The target is an ABM domain-containing protein from Hoyosella.

Target sequence: MVVTVLEGIVPIDKWDEFTANYKAVTSAKLPPEMIETYLVHGTTNLSSWRILTYWHSREALEEYRRSVDTPGGILLFRSVGVEPRLTIFDVAGHASNAEQGSMA

Starting nanobody, numbered sequentially: DVQLVESGGGVVQPGGSLRLSCVASGYTSIFPIVGWYRQAPGKEREKVAHINLMGSTEYADSAKGRFTISRDESKNTVYLQMNSLRPEDTAAYYCRAELTSGKLEYWGQGTLVTVSS

Backbone model:
Amino acid sequence: MVVTVLEGIVPIDKWDEFTANYKAVTSAKLPPEMIETYLVHGTTNLSSWRILTYWHSREALEEYRRSVDTPGGILLFRSVGVEPRLTIFDVAGHASNAEQGSMA
Amino acid sequence: DVQLVESGGGVVQPGGSLRLSCVASGYTSIFPIVGWYRQAPGKEREKVAHINLMGSTEYADSAKGRFTISRDESKNTVYLQMNSLRPEDTAAYYCRAELTSGKLEYWGQGTLVTVSS
Repeated sequence: MVVTVLEGIVPIDKWDEFTANYKAVTSAKLPPEMIETYLVHGTTNLSSWRILTYWHSREALEEYRRSVDTPGGILLFRSVGVEPRLTIFDVAGHASNAEQGSMA
Repeated sequence: DVQLVESGGGVVQPGGSLRLSCVASGYTSIFPIVGWYRQAPGKEREKVAHINLMGSTEYADSAKGRFTISRDESKNTVYLQMNSLRPEDTAAYYCRAELTSGKLEYWGQGTLVTVSS
């Protein structure tokens, strides 16, 4: 599992447009290489925005990148005039509040 | 100041092919969702195909297997490749770009496709 973090400074007059664009694109079926995605912004610096995307594997991320000219998260930032910075993380561990089967 | 310009329409025999192009320009040429619609004389305008920024596509049942929508982000262009054309595909074809979850939408002037038997 891999996480990509796209980060950019979005001016206040573009916050609503950026959010709406993200929602419009992610309300459709996500590419099968993706597990999930989040749009977040800072609580102190409200103009600092991030798109976090979880991918099944490094291979899945690379397959998606080959299937498109430019990844959709980058295009979402560019749709409001922002060039994002990308950081990639390997997931070393995770936990969730998923329903657990009984191990009796 | 957004403009959408369609091209590639024309007259073709049944079974033929056409490729429609939609070039976007203006303050932004990057749209979350871009699609093709068509309107035959005396009928309502209907969706044909959509593509979003992540590369996800959707097709109307009448288009599946025959039409392909694609995007070239470097040229701000969305294509509709139409194969195995039928007389029923005769219509004005319109490009539509959506911004802000459909609160802002832009339409081209249309390009005519005629499939004559």

All structures and binding effects described here are computed predictions, not measurements.

## Round 1

The binder's M54 in CDR2 packs against target V25, T26, P31 and M34, and its S101 in CDR3 hydrogen-bonds to target A20's backbone. What follows from M to L at position 54 and S to G at position 101?

Prediction: The design is superior by the score and becomes the current lead. L54 rests on target V25, P31 and G72, retaining a backbone hydrogen bond to Y64, while G101 only grazes the surface. Compact leucine may suit this hydrophobic patch, though either replacement could be responsible.

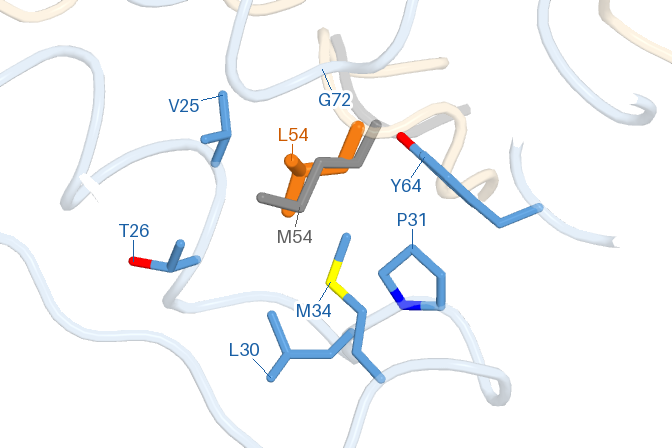
M to L at position 54 near target V25, P31 and Y64, with the old side chain gray, the new orange and target residues blue. Each close-up shows one of several predicted models, with close polar atoms joined by dashes; the text goes by what most predictions agree on, which may be fewer bonds.

## Round 2

Binder I30 in CDR1 contacts target R78 and S79, while binder L53 contacts target L75 and L76. How do I to L at position 30 and L to I at position 53 fare?

Prediction: Predicted affinity rises, and both replacements carry forward. L30 shifts to target L75, and I53 adds V25, plausibly improving the hydrophobic fit. Binder S29 also meets target S79, and framework E73 hydrogen-bonds to target T70's backbone.

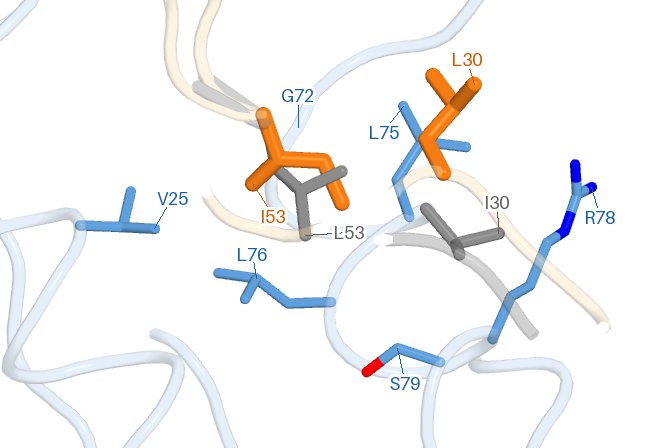
The replacements L30 and I53 beside target V25, L75 and L76.

## Round 3

Binder S29 lies against target S79, and binder P32 against target N21. What about S to T at position 29 and P to L at position 32?

Prediction: The score is essentially level, so the current lead stays. L32 gains target V25, but T29 has no lasting contact. Elsewhere, one hydrogen bond forms and two vanish, so gains and losses may cancel.

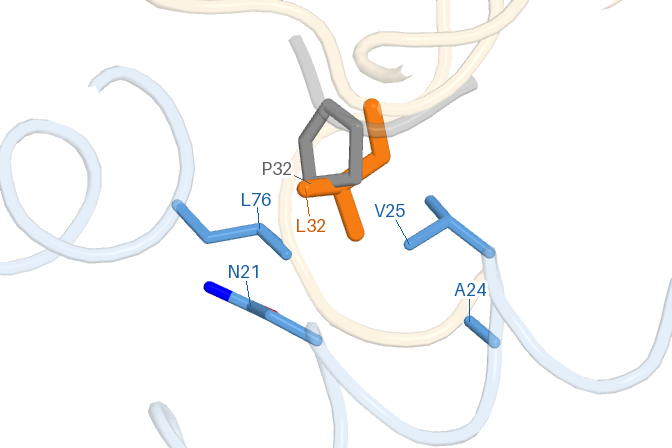
P to L at position 32 near target N21 and V25.

## Round 4

Binder S29 touches target S79, binder L54 sits on the target's V25 and P31 patch, and binder T100's backbone bonds to target N21. What happens with S to Q at position 29, L to V at 54 and T to K at 100?

Prediction: Predicted affinity falls sharply. No reliable binding arrangement emerges, leaving no contacts to explain why.

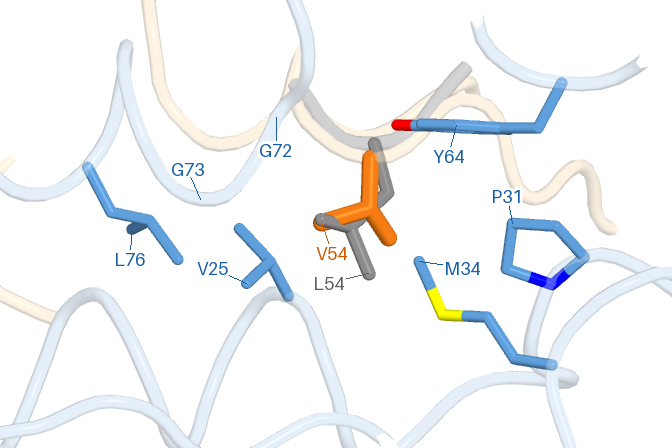
L to V at position 54 near target V25, P31 and Y64.

## Round 5

Binder L30 contacts target L75, and binder P32 contacts target N21. How does the design take L to I at position 30 and P to Y at position 32?

Prediction: It is far inferior by the score, and its placement becomes uncertain. Isoleucine occupied position 30 originally, so suspicion leans toward the bulky tyrosine.

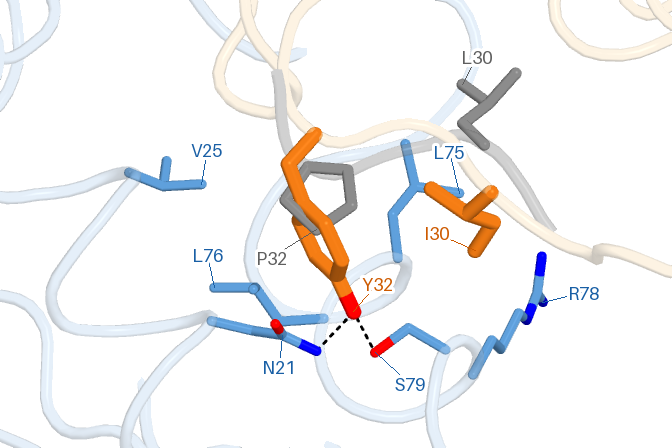
The replacements I30 and Y32 near target N21, V25 and L75.

## Round 6

Binder P32 meets target N21, while binder E98 in CDR3 brushes target A24. What do P to T at position 32 and E to M at position 98 bring?

Prediction: A steep fall in predicted affinity. T32 keeps target N21, M98 finds no steady partner, and binder S29 loses target S79. These modest shifts hardly explain so large a drop.

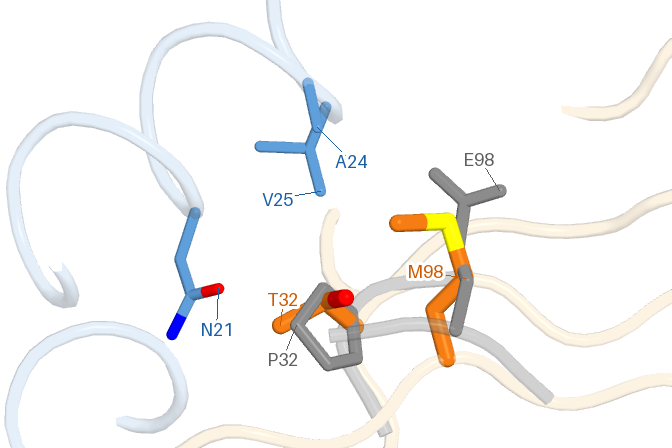
The replacements T32 and M98 near target N21 and A24.

## Round 7

Binder I33 packs against target A24, and binder T100 bonds through its backbone to target N21. What comes of I to M at position 33 and T to F at position 100?

Prediction: This variant is inferior by the score. F100 keeps the bond and reaches target E17, but M33 loses A24. That loss may matter, and an aromatic ring offers glutamate no complementary charge.

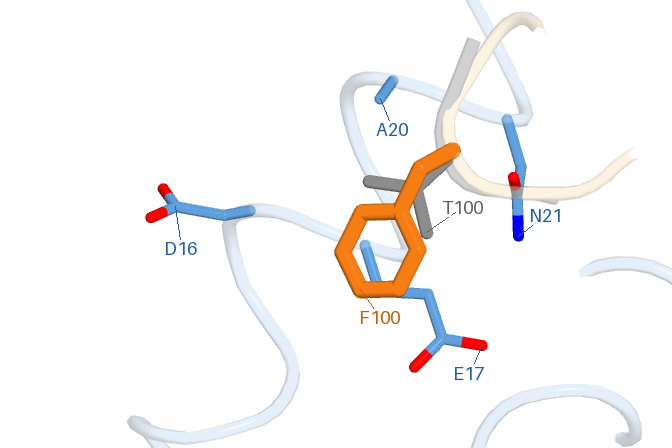
T to F at position 100 near target E17 and N21.

## Round 8

Binder Y27 grazes target E17 and S79, binder S29 touches S79, and binder S56 hydrogen-bonds to target K29's backbone. How do Y to W at position 27, S to Y at 29 and S to D at 56 perform?

Prediction: Predicted affinity falls a long way, and no dependable complex is modelled. Larger rings might crowd CDR1, but the cause is unresolved.

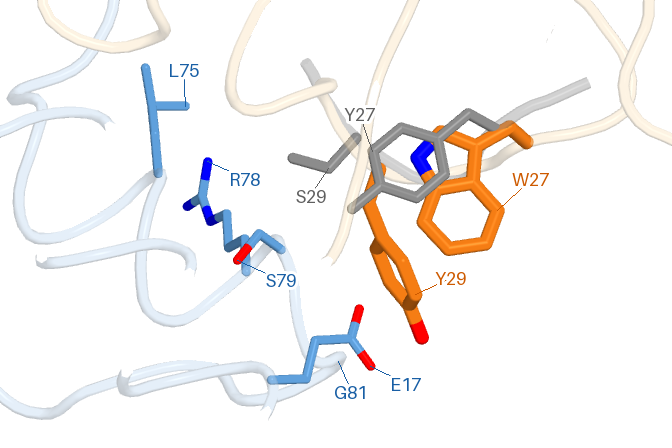
The replacements W27 and Y29 near target E17, R78 and S79.

## Round 9

Binder L30 rests on target L75, and binder S56 bonds to target K29. What is the effect of L to P at position 30 and S to A at position 56?

Prediction: The pair is inferior by the score. P30 still contacts target L75, but A56 only skims K29. Losing serine's hydroxyl, and its hydrogen bond, is a plausible cost.

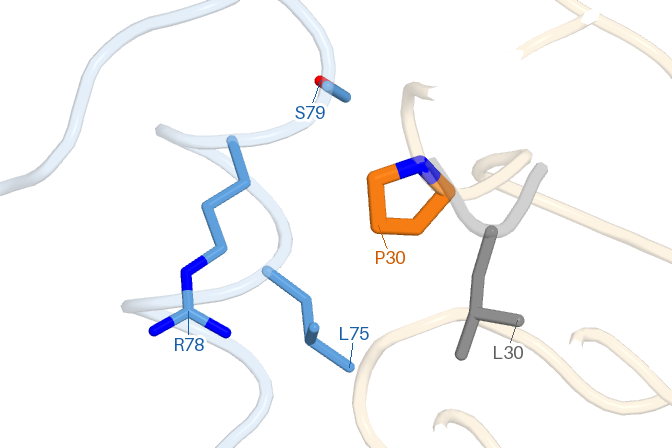
L to P at position 30 near target L75.

## Round 10

Binder S29 contacts target S79, while binder P32 and, faintly, L99 touch target N21. Where do S to F at position 29, P to L at 32 and L to D at 99 leave the design?

Prediction: It is much inferior by the score, without a trustworthy docking position. L32 was tolerated in round 3, making F29 or D99 the likelier cause.

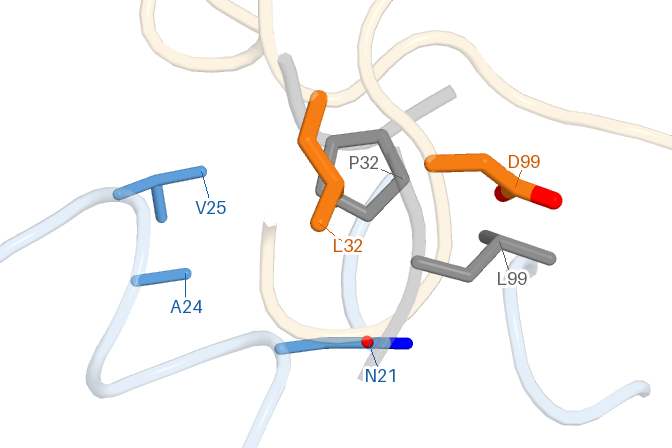
The replacements L32 and D99 near target N21, A24 and V25.

## Round 11

Binder I53 spans target V25, L75 and L76, and binder G101 lightly touches target A20, N21 and A24. What results from I to L at position 53 and G to A at position 101?

Prediction: Predicted affinity falls. L53 loses target V25, A101 adds no firm contact, and binder E73 loses its bond to target T70. Isoleucine's branching may bridge the two target helices better.

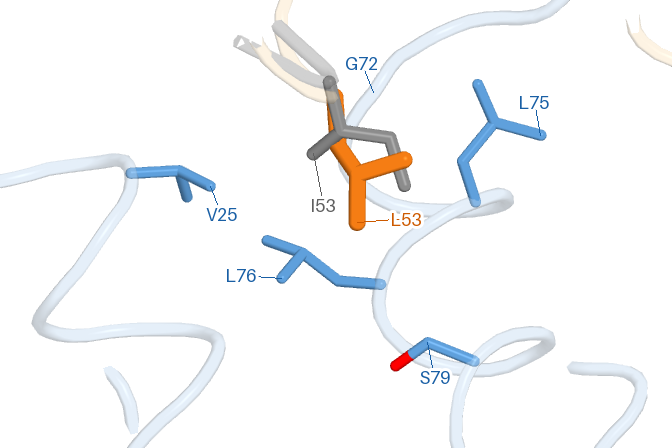
I to L at position 53 near target V25, L75 and L76.

## Round 12

Binder F31 has no regular target contact, while binder P32 and T100 both engage target N21. What happens with F to P at position 31, P to L at 32 and T to R at 100?

Prediction: Superior by the score, this becomes the current lead. L32 adds target V25, R100 just reaches E17, and binder G101's backbone now bonds to target N21. L32 brought no net gain in round 3, so P31, which makes no steady contact but might stiffen CDR1, or R100's charge may contribute.

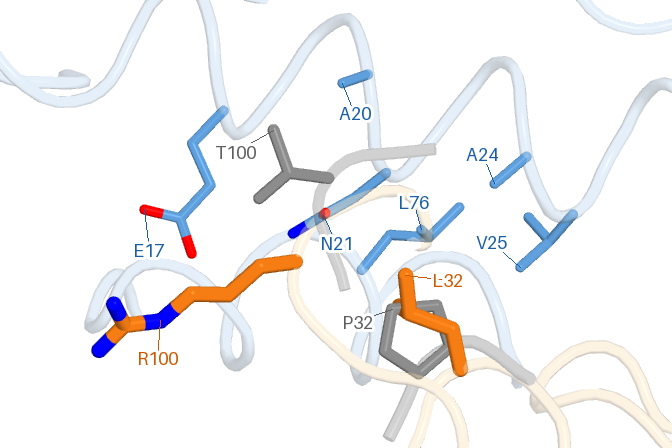
The replacements L32 and R100 near target E17, N21 and V25.

## Round 13

Binder I53 covers target V25, L75 and L76, and binder G101 bonds to target N21. How do I to Y at position 53 and G to N at position 101 compare?

Prediction: Predicted affinity falls heavily. Y53 loses target V25, and N101 trades the N21 bond for contact with A24. Either may be too bulky.

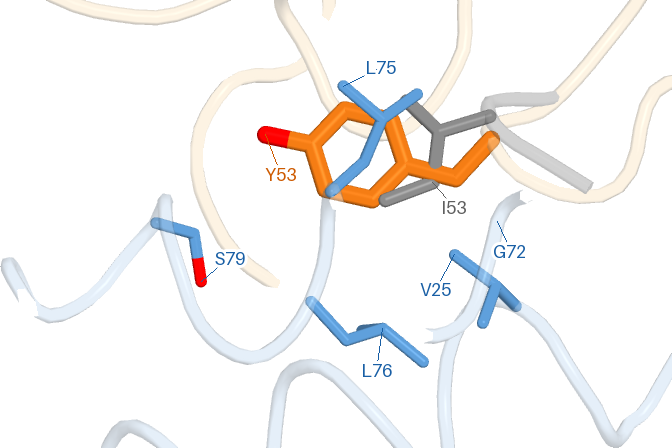
I to Y at position 53 near target V25, L75 and L76.

## Round 14

Binder L54 contacts target V25, P31 and G72, while binder S56 bonds to target K29. What about L to T at position 54 and S to V at position 56?

Prediction: The result is inferior by the score. T54 loses target G72, and V56 packs against target K29, L30 and P31 without the hydrogen bond. The added packing apparently cannot repay those losses.

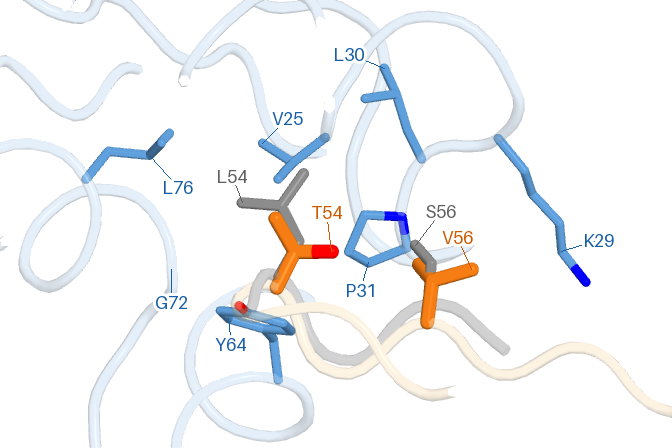
The replacements T54 and V56 near target V25, K29 and P31.

## Round 15

Binder S29 touches target S79, and binder G101 bonds to target N21. What do S to D at position 29 and G to T at position 101 do?

Prediction: Predicted affinity falls markedly. D29 only brushes target R78 and S79, while T101 contacts A24 and loses the bond. A side chain here may hold the backbone away from target N21.

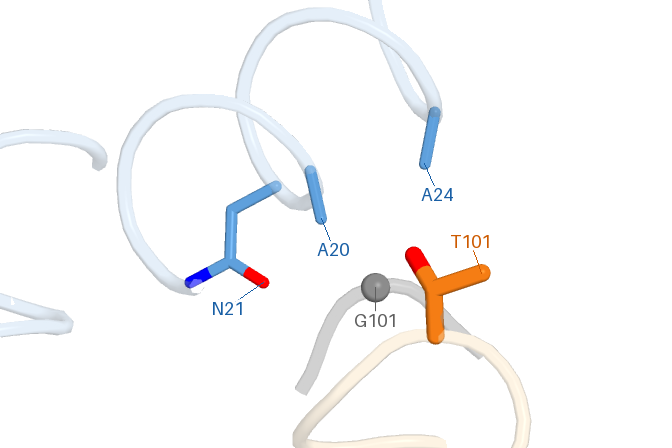
G to T at position 101 near target A20, N21 and A24.

## Round 16

Binder G55 grazes target V68, and binder G101 bonds to target N21. What follows from G to T at position 55 and G to H at position 101?

Prediction: The design is far inferior by the score, with no credible bound arrangement. Either loop may need glycine's smallness or flexibility.

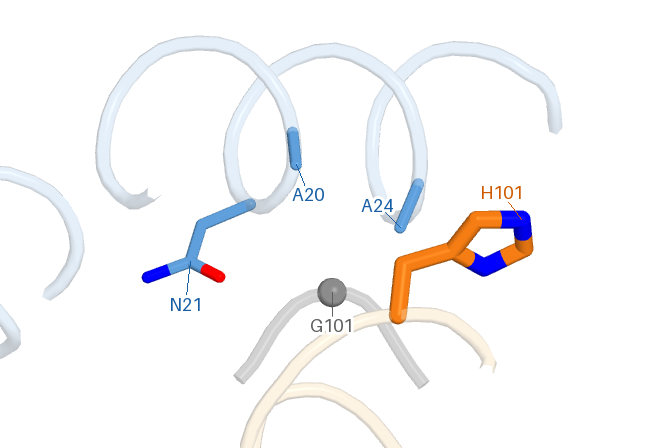
G to H at position 101 near target A20, N21 and A24.

## Round 17

Binder S29 contacts target S79, while binder L99 has no steady partner. How do S to T at position 29 and L to Y at position 99 fare?

Prediction: Predicted affinity rises, and both replacements are kept. T29 retains target S79, and Y99 makes no lasting contact, but binder R100 now packs against target E17. Y99 might help position its neighbor, though neither replacement is tested alone.

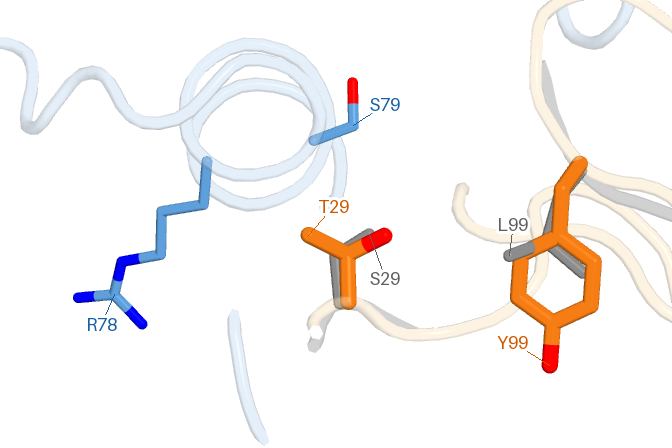
The replacements T29 and Y99, with target R78 and S79.

## What this target wants

The round 17 design is the best overall, far superior to the start by the score, with a confidently modelled interface.

Final sequence: DVQLVESGGGVVQPGGSLRLSCVASGYTTLPLIVGWYRQAPGKEREKVAHINILGSTEYADSAKGRFTISRDESKNTVYLQMNSLRPEDTAAYYCRAEYRGGKLEYWGQGTLVTVSS

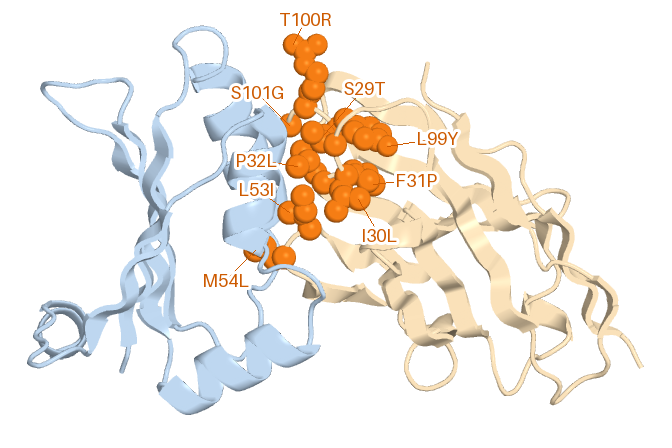
The final complex, with the target pale blue, the binder pale orange and changed side chains as orange spheres.

The predictions favor medium-sized aliphatic side chains at the center: binder L30, L32, I53 and L54 together cover target V25, P31, L75 and L76. Around them, the favored residues are a small serine or threonine at binder position 29, S56 for bonding to target K29's backbone, and G101 for a backbone bond to target N21. Binder R100 ends in a salt bridge with target E17, while binder N52 and E73 hydrogen-bond to target V25 and T70, respectively.

The predictions disfavor large or charged residues at binder position 29, tyrosine at 32 or 53, shorter side chains at 54, and giving up S56 or G101. Because every round combines replacements, these preferences remain inferences.